Designing a minibinder for SUS1

The target is the transcription and mRNA export factor SUS1, from Komagataella.

Target sequence: MTNSDVQHLKQQIQDVLVESGKYDELSNFLRSKLYQVGWTDEINRLTQSIVTNEAKPTFSNVIERIEPKAMDIVPEHIKTEILAKIEEFLKDVVPK

Starting binder: MKKLSEKLAKKIAKKLLDKNKSIKDKDKIFEEVIKEYGLDGVPDLIEEVVEFGYLFPKFLANL

Co-folded model of the target and the binder:
């Protein structure tokens, strides 16, 4: 299985989640969990720091700086829970 | 100074995540948000964008 095949499969999985409405559902669930552990507050602090320290903040620059940190500060149990929900959904859409 | 509502922030975040928009177009949308609403709304907007459009795809990449 090539790297190109893996990327195509991951895109197909994302497309299925979007078409089913599950992507929105899982994103809302994730937001609630992240808010409870203080992730939301930390991202807000980082974003405010970036935009107040930049002479001309742009969307691309802000996102480039926030995205790696956003992933790094997600608690492990939330990552595990989200992955389990995605796997559970994928089992439901695959015939036996 | 206008205040950026949660509903409007979600609408703007969806525009910023539109695959058909160029990076240049997205930067322009962001600039207009700062011009109209100031910097106060930017953290909430970025939070919406990151949660909905970047964090979740990264989880898929780790499957």
């Amino acid at each position: 299985m090539t790297n190109s095949d893996v990327q195509h499969l991951k895109q197909q999985i994302q497309d299925v989640l979007v078409e089913s409405g599950k992507y929105d559902e899982l994103s809302n669930f994730l937001r609630s969990k992240l808010y409870q552990v203080g992730w939301t507050d930390e991202i807000n602090r980082l974003t405010q720091s970036i935009v107040t320290n930049e002479a001309k903040p742009t969307f691309s620059n802000v996102i480039e700086r926030i995205e790696p940190k956003a992933m790094d500060i997600v608690p492990e149990h939330i990552k595990t829970e989200i992955l389990a929900k995605i796997e559970e959904f994928l089992k439901d859409v695959v015939p036996k | 100074m206008k205040k950026l509502s949660e509903k409007l922030a979600k609408k703007i975040a969806k525009k910023l995540l539109d695959k058909n928009k160029s990076i240049k177009d997205k930067d322009k949308i962001f600039e207009e948000v700062i011009k109209e609403y100031g910097l106060d709304g930017v953290p909430d907007l970025i939070e919406e964008v990151v949660e909905f459009g970047y964090l979740f795809p990264k989880f898929l990449a780790n499957l």

Every structure here is computed, as is every verdict on whether a swap helps binding, hurts it or leaves it alone; nothing was measured.

1. Ser5→Thr/Val42→Ile/Glu47→Gln/Phe59→Trp comes out level with the starting design in the prediction, so that design remains the parent. The binder's Trp59 keeps target Leu30 and Lys79 but trades Met71 and Ile82 for Val74. Gln47, lacking a charge, gives up the salt bridge to target Arg31. Either these changes matter little or they cancel.

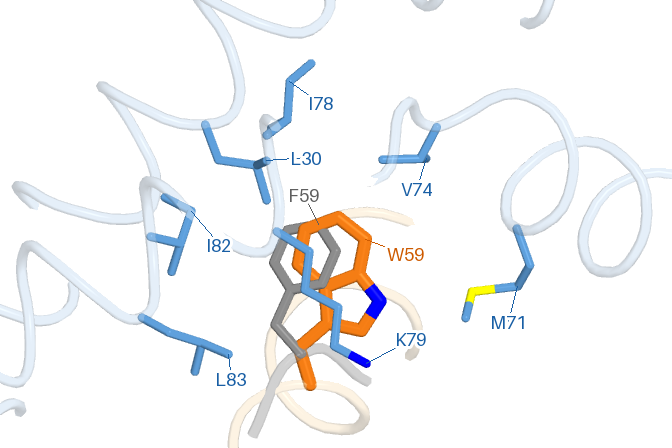
Phe59→Trp near target Leu30, Val74 and Lys79, with the old side chain gray, the new one orange and target residues blue. Dashes in these pictures mark polar contacts in a single prediction; the discussion ignores those that don't recur across predictions.

2. Leu39→Lys/Phe59→Ile/Leu60→Ile comes out ahead in the prediction and becomes the parent. Leu39 simply lay against target Val51; lysine keeps that contact, reaches Pro57 and hydrogen-bonds to the target backbone at Val51 and Glu54. Ile59 leaves target Leu30 and Met71 to sit among Lys79, Ile82 and Leu83, while Ile60 shifts toward Lys10 and Ile13. The new hydrogen bonds plausibly help, though the credit is shared.

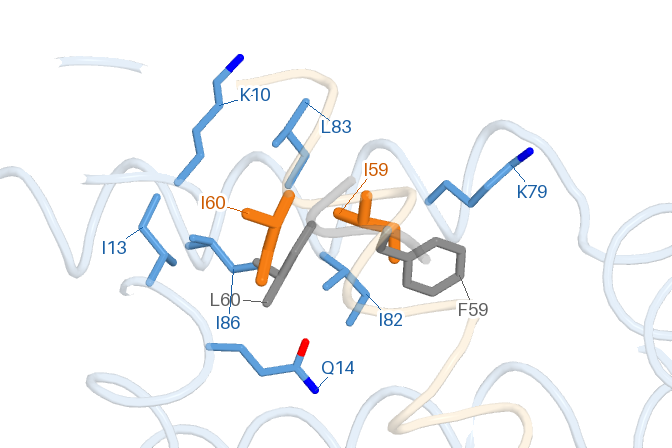
Phe59→Ile/Leu60→Ile with target Lys10, Ile13, Gln14, Lys79, Ile82 and Leu83.

3. With Phe30→Ile/Leu55→Val/Leu60's successor Ile60→Asn, the design falls behind in the prediction and is dropped. The binder's Phe30 covered target Pro57, Thr58, Phe59 and Val62, whereas isoleucine reaches only Phe59. The shorter Val55 loses target Leu30 and Lys79, and polar Asn60 only grazes the surface. Thinner hydrophobic contact is the likely cost.

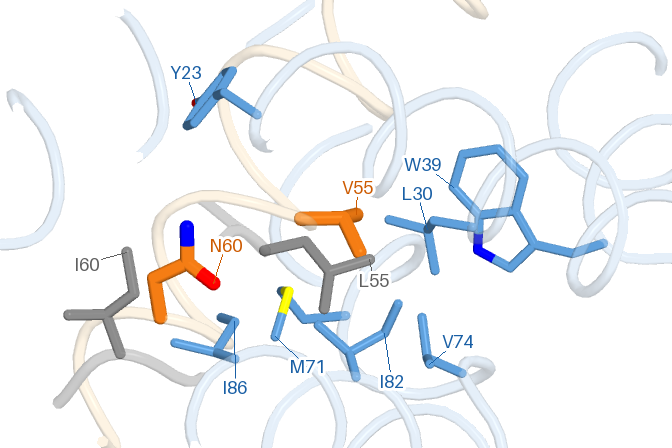
Leu55→Val/Ile60→Asn with target Tyr23, Leu30, Met71, Val74 and Ile86.

4. The prediction puts Phe30→Trp/Ala61→Leu behind the parent, which stays. Trp30, in the binder's second helix, adds target Val51 and a hydrogen bond to the backbone of Pro57. Leu61 leans on target Lys10 and Gln14. Meanwhile the binder's Val42 loses target Val51 and its Ile60 loses Gln14, so the bulkier side chains may be displacing their neighbors.

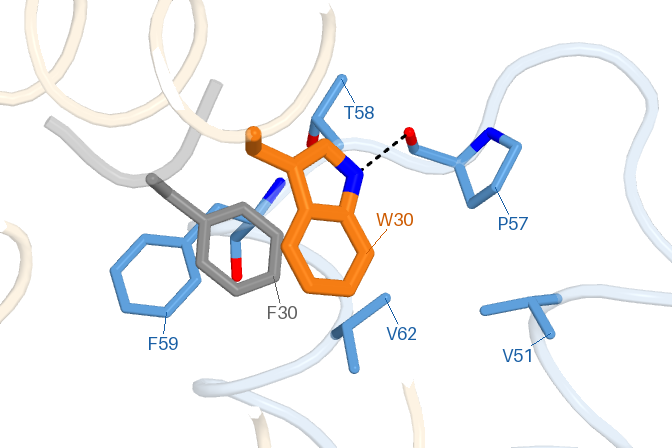
Phe30→Trp with target Val51, Pro57, Thr58, Phe59 and Val62.

5. Glu6→Asp/Ile23→Val comes out behind in the prediction and is set aside. From the binder's first helix, Glu6 forms a salt bridge with target Arg31. Aspartate has the same charge but is a carbon shorter, and makes no lasting contact. Position 23 only brushes target Ser60 either way, making lost reach the likelier explanation.

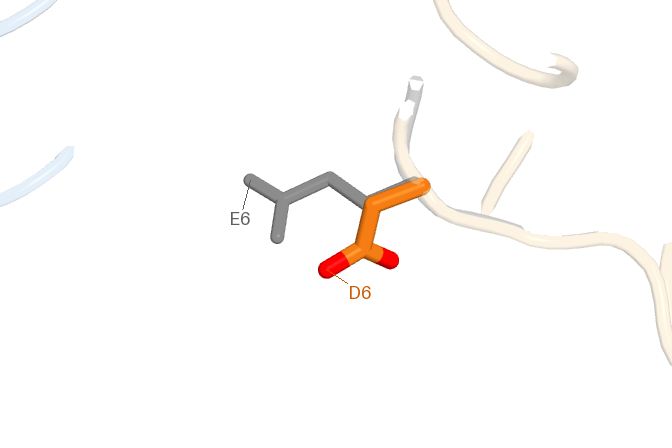
Glu6→Asp, with the old binder laid onto the new pose and no target residue close enough to draw.

6. Glu51→Ile/Leu55→Ile moves ahead in the prediction and takes over as parent. Both positions lie in the binder's third helix. Ile51 gives up a salt bridge to target Arg31 and a hydrogen bond to Ser27, resting against Arg31 instead. Ile55 keeps target Met71 and Val74 and exchanges Leu30 and Lys79 for Trp39. This largely greasy patch may reward nonpolar fit more than charge pairing.

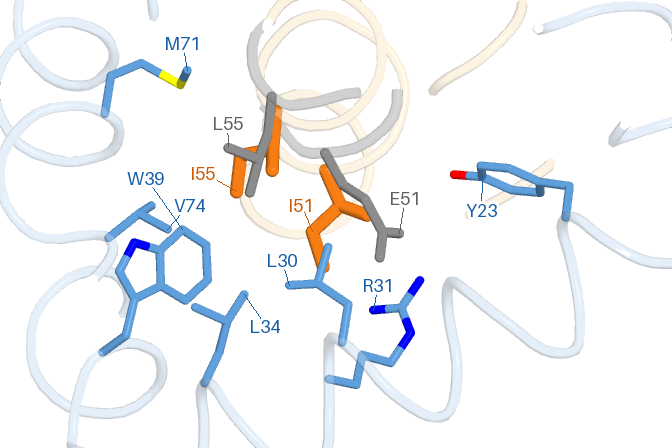
Glu51→Ile/Leu55→Ile with target Leu30, Arg31, Leu34, Trp39, Met71 and Val74.

7. Ile46→Val/Tyr54→Leu trails the parent in the prediction and is not kept. Val46 still meets target Thr47 and Ile66 but no longer Phe59 or Val62. Where the Tyr54 ring spanned target Ile63, Glu67 and Met71, leucine touches only Glu67. Both smaller side chains probably leave hydrophobic surface uncovered.

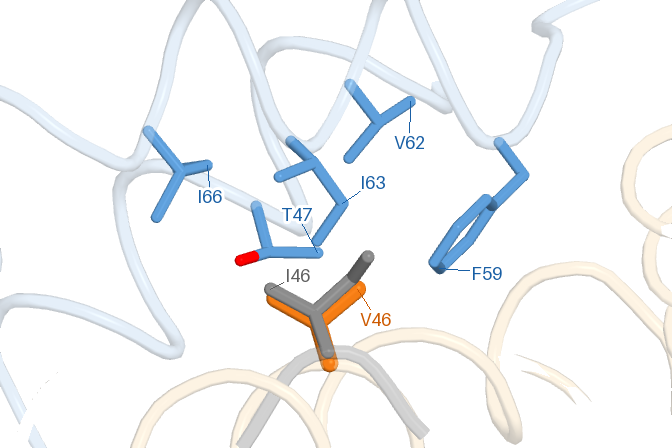
Ile46→Val with target Thr47, Phe59, Val62, Ile63 and Ile66.

8. For Glu47→Asn/Phe56→Leu, the prediction comes out ahead, giving a new parent. Asn47 stays beside target Trp39 and replaces the Arg31 salt bridge with a hydrogen bond to Asn44. Leu56 holds target Tyr23, Leu26 and Ser27 while releasing Leu30 and Ile82. Elsewhere, the binder's Lys10 gains a hydrogen bond to target Asn28, and its Lys14 a salt bridge to Asp24. The benefit may lie in how the whole binder settles.

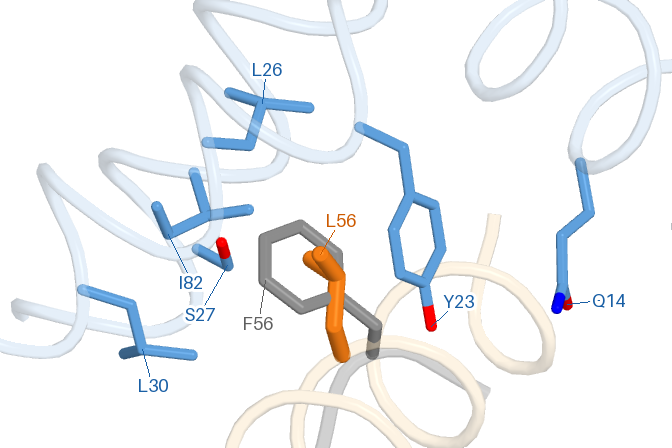
Phe56→Leu with target Tyr23, Leu26, Ser27, Leu30 and Ile82.

9. Ile23→Leu/Ala61→Ser ties in the prediction, and the parent stands. Position 23 loses only a glancing touch on target Ser60. Position 61 hydrogen-bonds to target Lys10 through its backbone, which serine offers just as alanine does.

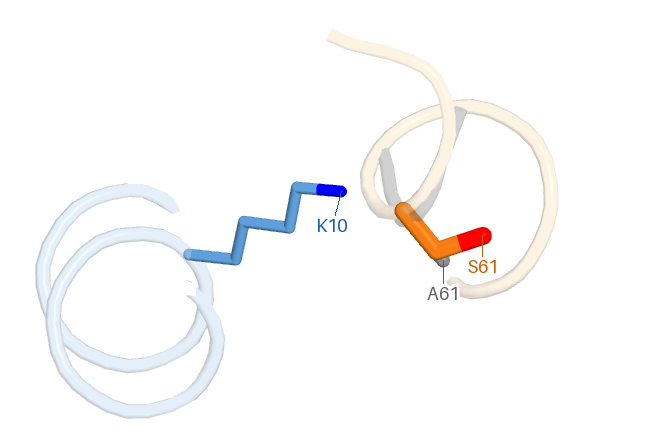
Ala61→Ser beside target Lys10.

10. Ile51→Glu/Ile59→Phe lands far behind in the prediction and is discarded. In this parent, Ile51 nestles among target Ser27, Leu30, Arg31, Leu34 and Trp39. Glutamate restores the Arg31 salt bridge but loses the serine and the leucines. Phe59 regains target Leu30 at the expense of Leu83, and the first helix loses its links to target Asp24 and Asn28. Together with rounds 2 and 6, this suggests isoleucine suits these sites, without separating their contributions.

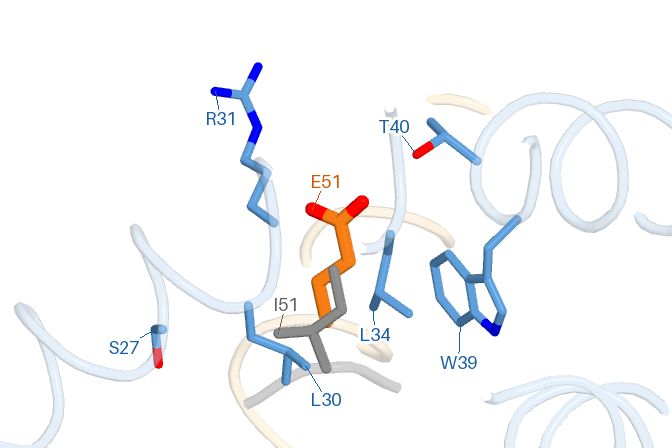
Ile51→Glu with target Ser27, Leu30, Arg31, Leu34 and Trp39.

11. Asp27→Gln/Val42→Ile/Val50→Met/Ile60→Tyr comes out behind in the prediction, leaving the parent in place. Met50 spreads onto target Ile63, Ile66 and Glu67, and Tyr60 adds Ile86 and a hydrogen bond to Gln14. However, the binder's Asp27 bonded to the backbone of target Phe59 and Ser60 and to the Ser60 side chain, and glutamine keeps only the Phe59 bond. A short carboxylate suits the exposed backbone amides at the start of a helix, so its loss may outweigh the additions.

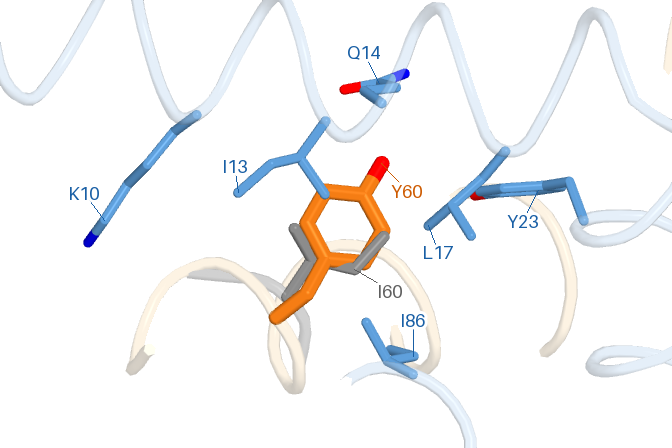
Ile60→Tyr with target Gln14, Leu17, Tyr23 and Ile86.

12. The prediction finds little to choose between Val42→Ile/Phe52→Leu and the parent, which is retained. Ile42 touches target Val51 as valine did. Leu52 preserves both the side-chain contact and the backbone hydrogen bond with target Tyr23, so an aromatic ring seems optional here.

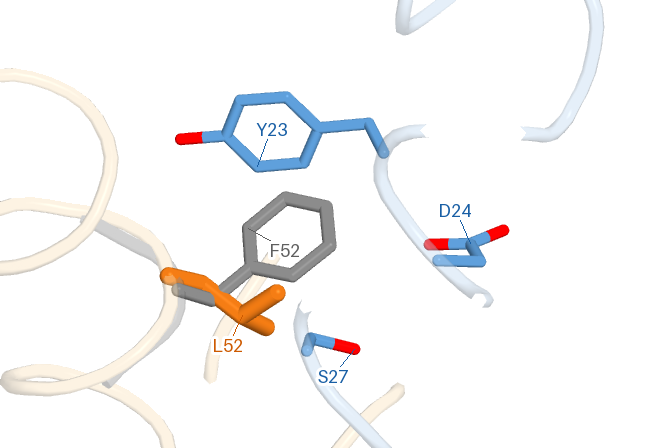
Phe52→Leu with target Tyr23, Asp24 and Ser27.

13. Met1→Pro/Leu4→Met/Ala9→Arg/Gly41→Ala pulls ahead in the prediction and is carried forward as the parent. None of these positions steadily touches the target before or after, so the contacts do not explain the gain. Alanine favors a helix more than glycine does and might steady the third helix, but that is a guess.

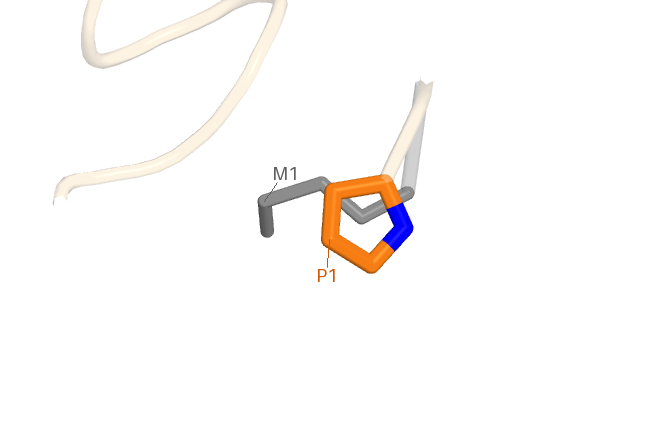
Met1→Pro, with no target residue close enough to draw.

14. Ile55→Lys/Lys58→Asp falls far behind in the prediction and goes no further. Lys55 hydrogen-bonds to the backbone of target Ala70, but loses Trp39 and brings a charge among Leu30, Met71 and Val74, where shedding water is probably costly. Asp58 still touches target Met71, though its reversed charge may also contribute.

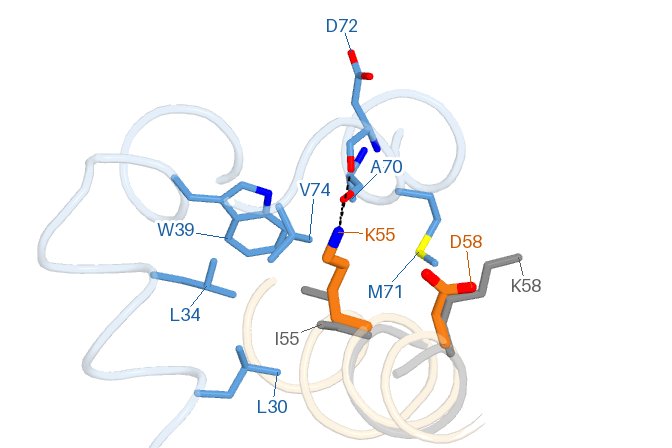
Ile55→Lys/Lys58→Asp with target Leu30, Trp39, Ala70, Met71 and Val74.

15. With Phe30→Leu/Pro43→Tyr/Asn47→Ile/Phe52→His, the design comes out behind in the prediction, and the parent holds. Leu30 loses target Pro57 and Val62, much as isoleucine did in round 3. Tyr43 loses target Asn44, and Ile47 exchanges its hydrogen bond to that residue for contact with Thr40 and Ile43. His52 gains a hydrogen bond to target Ser27, apparently too little to compensate.

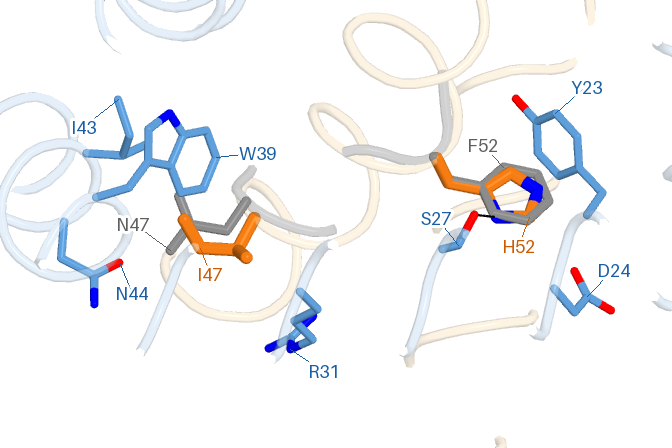
Asn47→Ile/Phe52→His with target Tyr23, Ser27, Trp39, Ile43 and Asn44.

16. Glu48→Ala/Val50→Lys/Leu56→Phe/Ile60→Leu ends up far behind in the prediction and is dropped. Ala48 cannot keep the salt bridge to target Arg31, and charged Lys50 leaves Trp39, against which valine rested. Phe56 regains target Leu30, but Leu60 loses Gln14 and Leu17. The whole binder shifts and the first helix loses its bonds to target Asp24 and Asn28, so blame is hard to place.

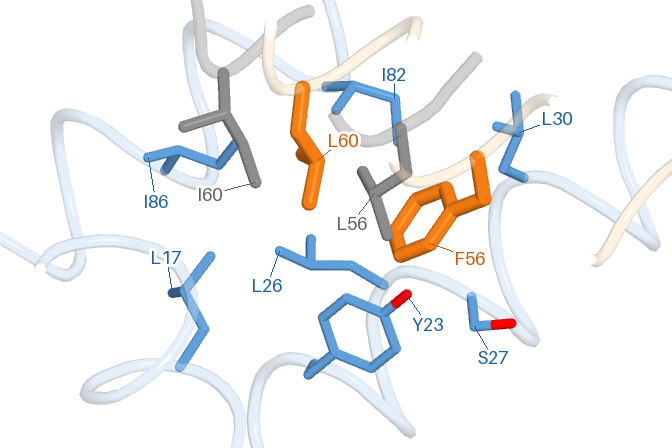
Leu56→Phe/Ile60→Leu with target Leu17, Tyr23, Leu26, Ser27 and Leu30.

The best design is the one from round 13, which also carries the swaps of rounds 2, 6 and 8. It comes out far ahead of the start in the prediction, with a confidently modelled interface.

Final binder: PKKMSEKLRKKIAKKLLDKNKSIKDKDKIFEEVIKEYGKDAVPDLINEVVIFGYILPKIIANL

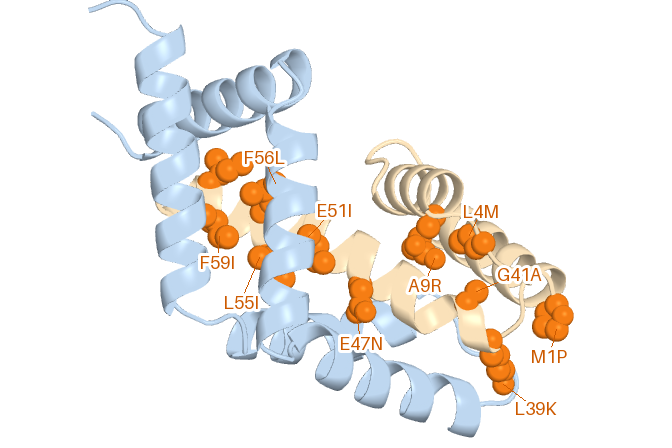
The final complex, with the target pale blue, the binder pale orange and side chains that differ from the start shown as orange spheres.

Most swaps came in groups, so the lessons are inferences. Above all, the predictions favor a hydrophobic third helix with medium-sized aliphatic side chains. The binder's Val50, Ile51 and Ile55 gather around target Trp39, with the isoleucines also meeting Leu30. Its Leu56, Ile59 and Ile60 continue along target Tyr23, Leu26, Ile82, Leu83 and Leu17. Around target Phe59, Val62 and Ile63, the preferred designs keep Phe30, Ile46 and Tyr54. Position 52 accepts phenylalanine or leucine.

The favored polar residues supply well-placed anchors: Asp27 at target Phe59 and Ser60, Lys39 at the backbone of Val51 and Glu54, Asn47 at Asn44, Glu48 at Arg31 and Lys14 at Asp24. The predictions argue against charges at binder positions 50, 51 and 55, against shortening Glu6, Ile46 or Tyr54, and against making Phe30 either smaller or larger. Extra bulk or an extra hydrogen bond is no assurance of better predicted binding when it costs an existing fit.